Side-chain variation in a minibinder against a cyanobacterial peptide ABC transporter substrate-binding protein

The starting design was a 93-residue minibinder that lay along a strand of its target, a peptide ABC transporter substrate-binding protein from Cyanobacteriota. All structures were generated computationally, and the effects on binding were predicted from them rather than measured.

Target sequence: MAQEFVPNPSDALKAPVSGKTSDTAPHNREKLRHILIGTPKVVRSAIHLLHVLGYAEATAWSPLQPTANPGEVISILVRYVLRD

Starting design: SKYDKELREIIEEIKEIAKELGKEDVKVELIEDEEDPNVGAIKVFIPEPKGDPLKFILEVESEAGSLSESDKELMRKTLILAIIEVKAVAENN

The binder's third strand, from Lys55 to Glu61, paired through backbone hydrogen bonds with the target strand from Lys31 to Ile37. Its second helix lay against target Leu32, Tyr55 and a helical face bearing Ala46, Leu49 and Leu50, while the loops flanking its strand reached target Thr39, Val42, Glu30 and Arg83. Each design was made from, and compared with, the best one so far, called the template.

1. Changing binder leucine 81 to isoleucine was predicted to be neutral. This position on the second helix kept its contact with target Leu50 and added Leu53, but the two nonpolar isomers appeared to serve about equally. The starting design remained the template.

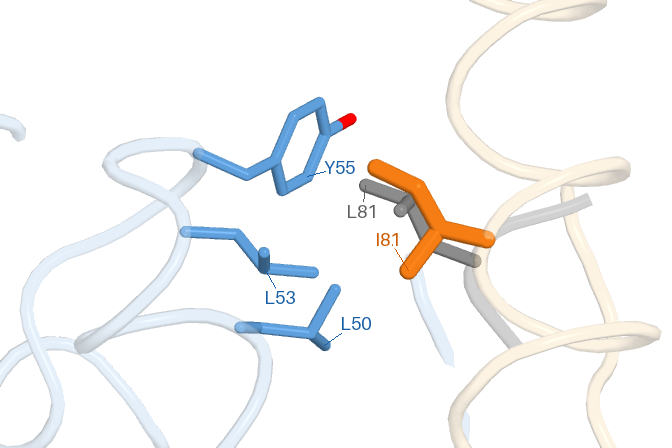
Leucine 81 to isoleucine, with the old side chain gray, the new one orange, and target Leu50, Leu53 and Tyr55 blue. Only one of the repeated predictions is pictured each time, with dashes for its possible hydrogen bonds; some don't hold up in repeat predictions, and the text doesn't count them.

2. The loop edit alanine 64 to valine was expected to reduce affinity. Alanine had rested against target Arg83, whereas valine only grazed it, suggesting that the branched side chain fitted this loop less well.

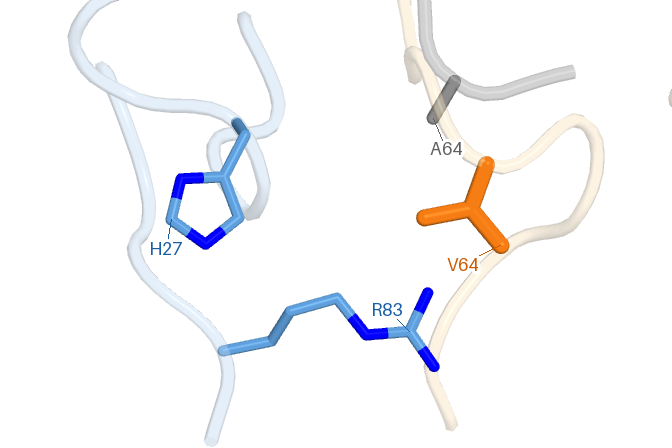
Alanine 64 to valine, with target His27 and Arg83.

3. With isoleucine 57 to phenylalanine and valine 60 to tyrosine, both in the pairing strand, predicted binding was far weaker. Phe57 kept the backbone bond to target Ile35 and also reached Ile37. Tyr60 largely lost valine's packing against target Leu32, and binder Ser66 lost its backbone hydrogen bond to target Arg83. The ring at position 60 may have been too bulky, although neither edit was tested alone.

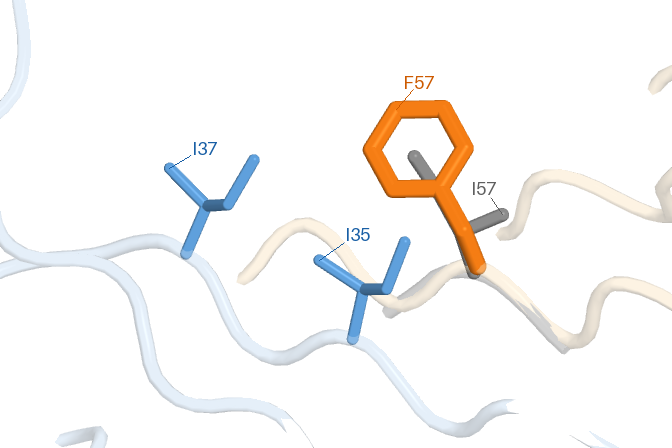
Isoleucine 57 to phenylalanine, with target Ile35 and Ile37.

4. Proline 53 to isoleucine, together with isoleucine 84 to tryptophan, left the modelled interaction about as strong as before. Loop position 53 only brushed target Ile37 and Gly38 with either side chain, and helix position 84 made no lasting contact before or after. Both seemed peripheral to the interface.

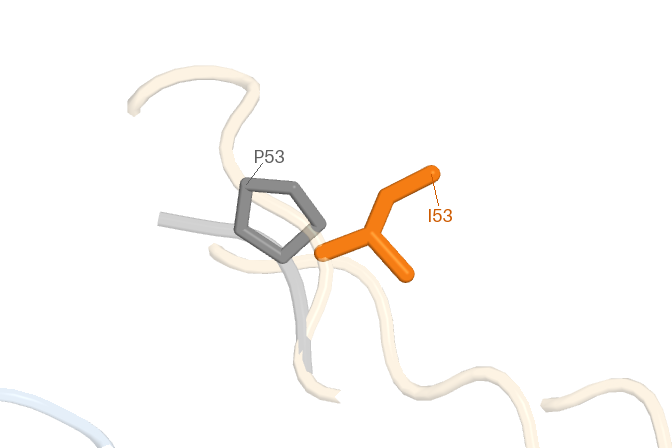
Proline 53 to isoleucine, with no target residue near enough to be drawn.

5. Valine 60 to tryptophan and asparagine 92 to methionine were together predicted to impair binding greatly. Like tyrosine, Trp60 made scant contact with target Leu32, and the bond from binder Ser66 to target Arg83 again disappeared. Position 92, at the end of the helix, gave up only a marginal contact with target Lys41. The repeated pattern suggested that position 60 could not accommodate a large aromatic ring.

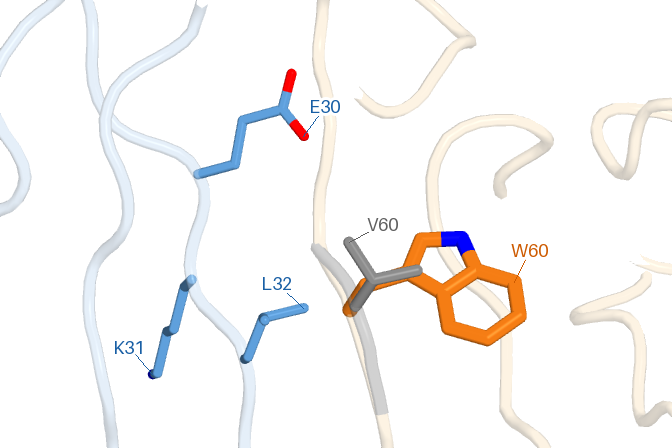
Valine 60 to tryptophan, with target Glu30, Lys31 and Leu32.

6. The helix edits aspartate 71 to valine and leucine 74 to glutamate were expected to enhance affinity. Asp71 had held a negative charge beside target Glu30; valine removed that likely repulsion and extended its packing to target Leu32 and Val81. Glu74 stayed against target Leu32, exchanged Tyr55 for Val81 and formed a salt bridge with Arg79. Binder Ser68 also gained hydrogen bonding to target Glu30. The contributions of the edits could not be separated, and both entered the template.

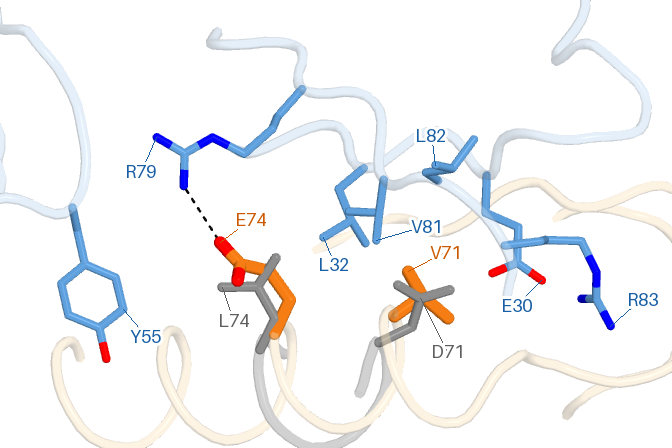
Aspartate 71 to valine and leucine 74 to glutamate, with target residues including Glu30, Leu32, Arg79 and Val81.

7. Shortening glutamate 59 to aspartate made little difference to predicted binding. This strand residue no longer reached target Ile35 but retained its backbone bond and salt bridge to Arg33, so either acid appeared adequate.

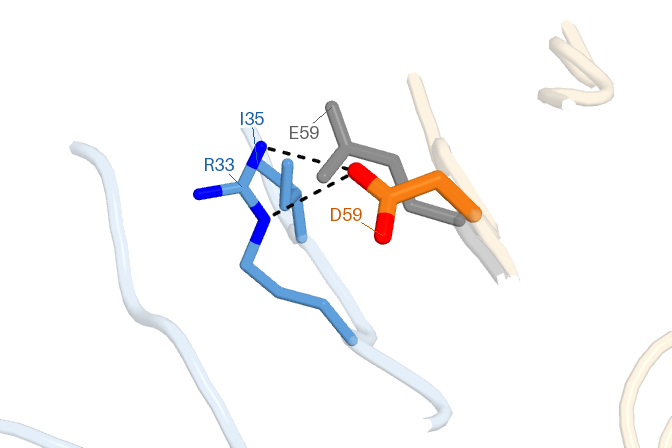
Glutamate 59 to aspartate, with target Arg33 and Ile35.

8. After the edits leucine 54 to phenylalanine and leucine 81 to isoleucine, the modelled interaction got stronger. In the loop before the strand, Phe54 kept leucine's contacts with target Leu36 and Val42 and added Ile37 and Val43. Ile81, by contrast, drew back from target Leu50, Leu53 and Tyr55. Fuller coverage of a nonpolar patch by the ring was a plausible cause, though the isoleucine edit had been tested alone only on an earlier template. Both edits were carried forward.

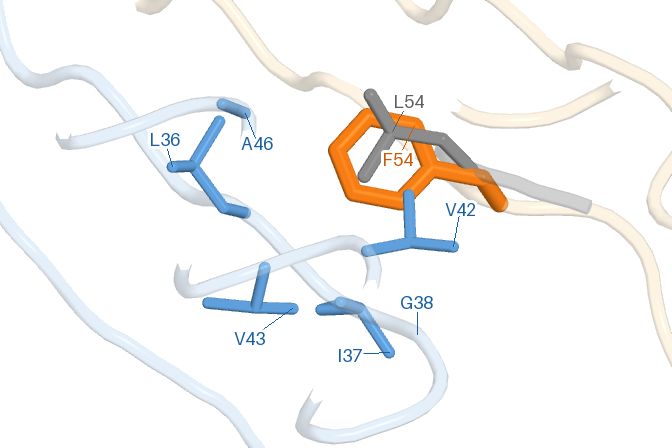
Leucine 54 to phenylalanine, with target residues including Leu36, Ile37, Val42 and Val43.

9. Combining valine 60 to isoleucine with glutamate 74 to isoleucine was predicted to be neutral. Ile60 preserved the packing against target Leu32 that the aromatic residues had lost. Ile74 gave up the salt bridge to target Arg79 but touched Tyr55, so nonpolar contact may have offset the missing charge pair. The template kept Val60 and Glu74.

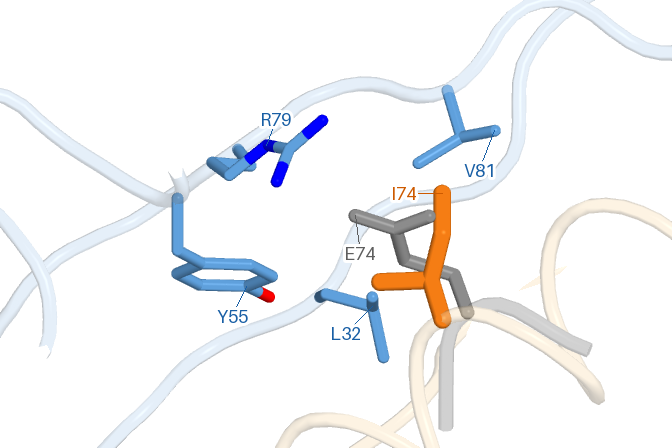
Glutamate 74 to isoleucine, with target Leu32, Tyr55, Arg79 and Val81.

10. Glutamate 85 to valine, in the second helix, was predicted to improve binding. Glutamate had lain against target Leu49 and Leu53 with no salt bridge to satisfy its charge. Valine settled against target Ala46, Leu49 and Leu50, a nonpolar face that probably suited a compact hydrophobic group better. Binder Phe54, Phe56 and Ile81 also gained contacts with target Ala46, Leu50 and Tyr55, respectively. This design became the template.

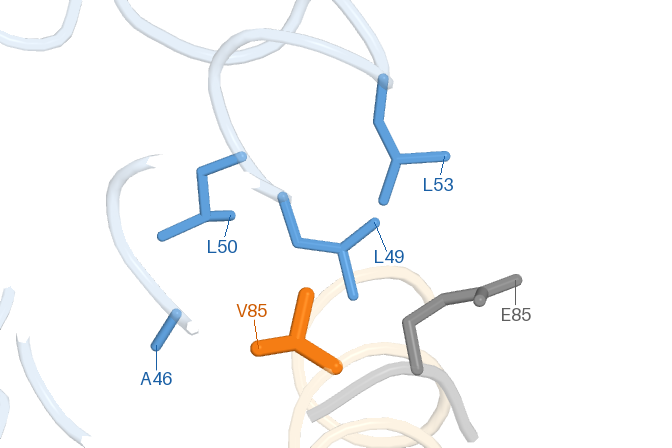
Glutamate 85 to valine, with target Ala46, Leu49, Leu50 and Leu53.

11. Alanine 64 to tyrosine was expected to leave affinity essentially unchanged, and was not retained. Tyrosine lay against target Arg83 as alanine had. Size alone therefore seemed unlikely to explain the earlier result with valine, which branches closer to the backbone.

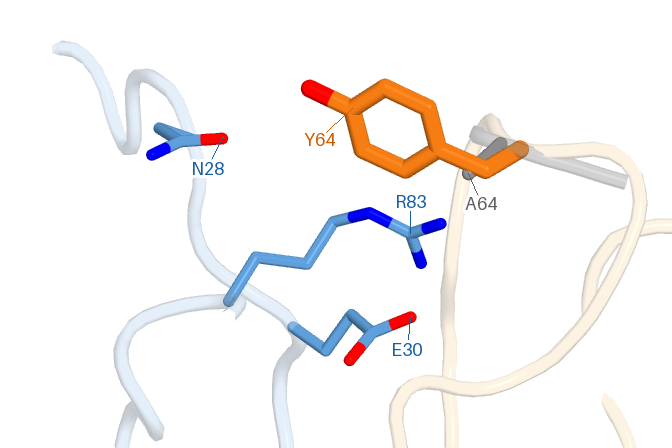
Alanine 64 to tyrosine, with target Asn28, Glu30 and Arg83.

12. The helix edit threonine 78 to glutamate was predicted to be deleterious. Glutamate maintained the hydrogen bond to target Tyr55, and added hydrogen bonding to His34 and a salt bridge with Arg79, while binder Phe56 lost contact with target Leu50. These contacts did not readily explain the result; partly burying a charge may have cost more than the new bonds returned.

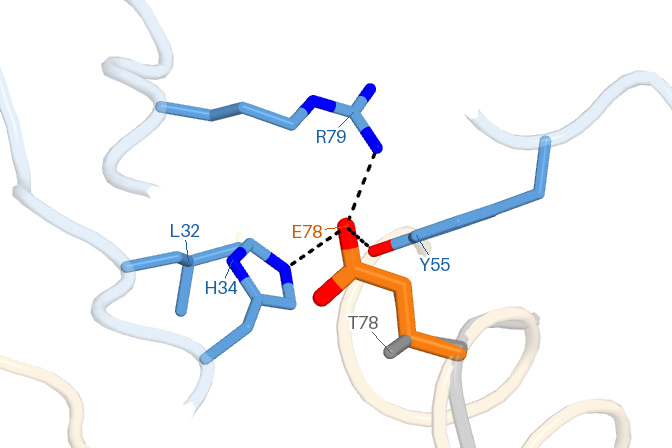
Threonine 78 to glutamate, with target Leu32, His34, Tyr55 and Arg79.

13. For serine 62 to histidine with threonine 78 to valine, predicted binding was much weaker. Each edit removed a hydrogen-bonding hydroxyl: His62, in the loop, disengaged from target Glu30, and Val78 touched target Tyr55 without bonding to it. Binder Leu58 and Val60 also lost their packing against target Leu32, suggesting a looser strand. Either edit, or both, could have been responsible.

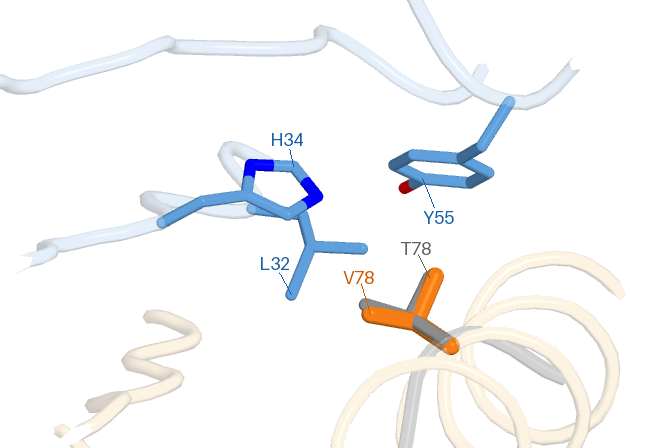
Threonine 78 to valine, with target Leu32, His34 and Tyr55.

14. When serine 62 to tyrosine was paired with serine 70 to asparagine, the modelled interaction got weaker. In the helix, Asn70 bonded to the backbone of target Leu82 and met Asp84, both of which serine had only skimmed. Tyr62, however, lost the hydrogen bond to target Glu30, as histidine had. This pointed to a preference for serine at position 62, although no design isolated it.

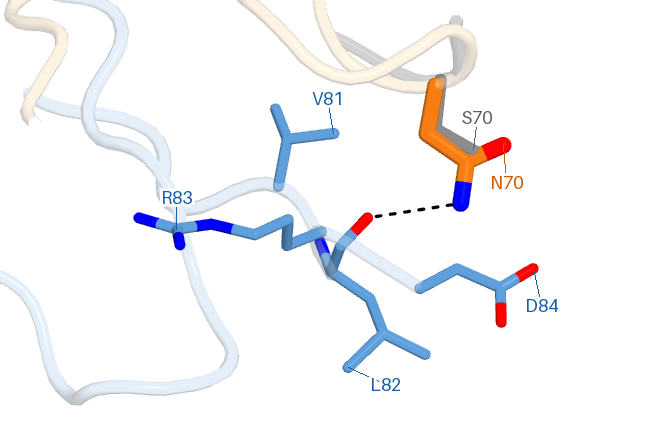
Serine 70 to asparagine, with target Val81, Leu82, Arg83 and Asp84.

15. Serine 66 to lysine and valine 85 to tyrosine were jointly expected to reduce affinity. The loop's backbone hydrogen bond to target Arg83 survived with lysine. Tyr85 kept contact with target Leu49 but lost Ala46 and Leu50, and binder Phe56, Ile81 and Val89 also lost packing. The ring was possibly too large to let the helices sit closely, though lysine may have contributed.

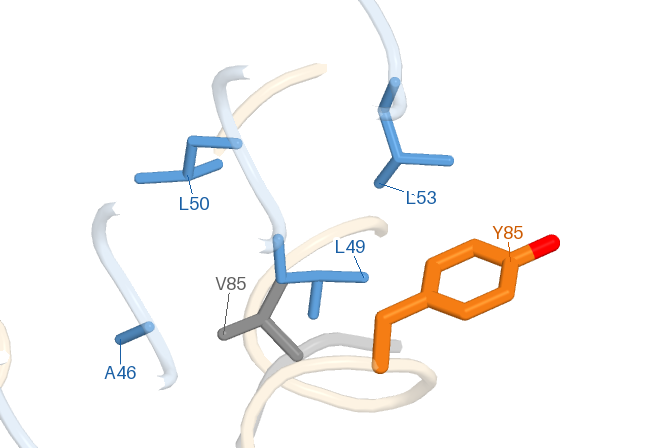
Valine 85 to tyrosine, with target Ala46, Leu49, Leu50 and Leu53.

16. Methionine 75 to valine had no appreciable effect on predicted binding. The shorter side chain scarcely reached from the helix to target Leu32, where methionine had rested, implying that this contact contributed little. The template was unchanged.

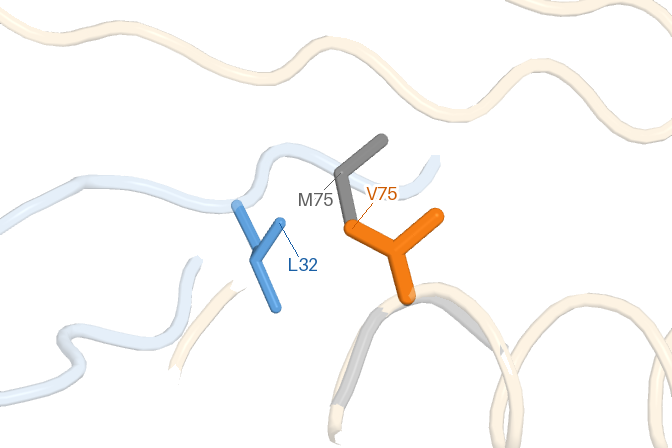
Methionine 75 to valine, with target Leu32.

Design 10 was the best overall, with predicted binding far stronger than that of the starting design and a confidently modelled interface. It carried leucine 54 to phenylalanine, aspartate 71 to valine, leucine 74 to glutamate, leucine 81 to isoleucine and glutamate 85 to valine.

Final design: SKYDKELREIIEEIKEIAKELGKEDVKVELIEDEEDPNVGAIKVFIPEPKGDPFKFILEVESEAGSLSESVKEEMRKTLIIAIIVVKAVAENN

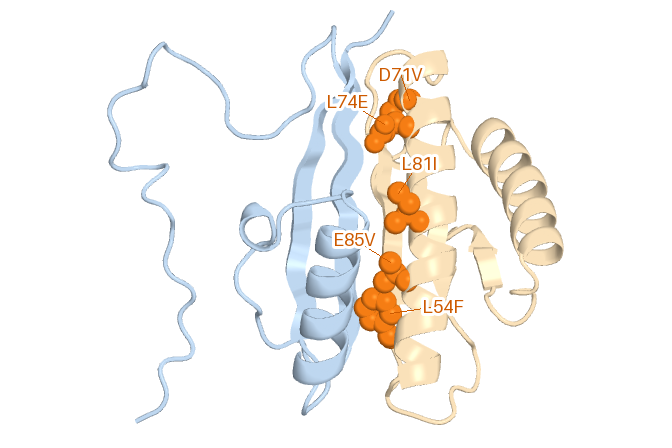
The final complex, with the target pale blue, the binder pale orange and the side chains that differ from the start as orange spheres.

Taken together, the predictions favored a binder that paired its strand with target Lys31 to Ile37 and covered the adjoining nonpolar surface with side chains of suitable size. The clearest case was valine at binder position 85, facing target Ala46, Leu49 and Leu50. Paired edits also supported phenylalanine at 54, against target Leu36, Val42 and Val43, and compact aliphatic residues at 60 and 71, around target Leu32. The favored designs kept small hydroxyl side chains at 62 and 78, bonded to target Glu30 and Tyr55. Either acid at 59 suited target Arg33, while position 74 appeared to accept a salt bridge to target Arg79 or nonpolar packing.

The predictions disfavored valine at binder position 64 and glutamate at 78 or 85. On the less direct evidence of paired edits, they also argued against aromatic rings at 60, 62 and 85, and against an acid at 71 beside target Glu30.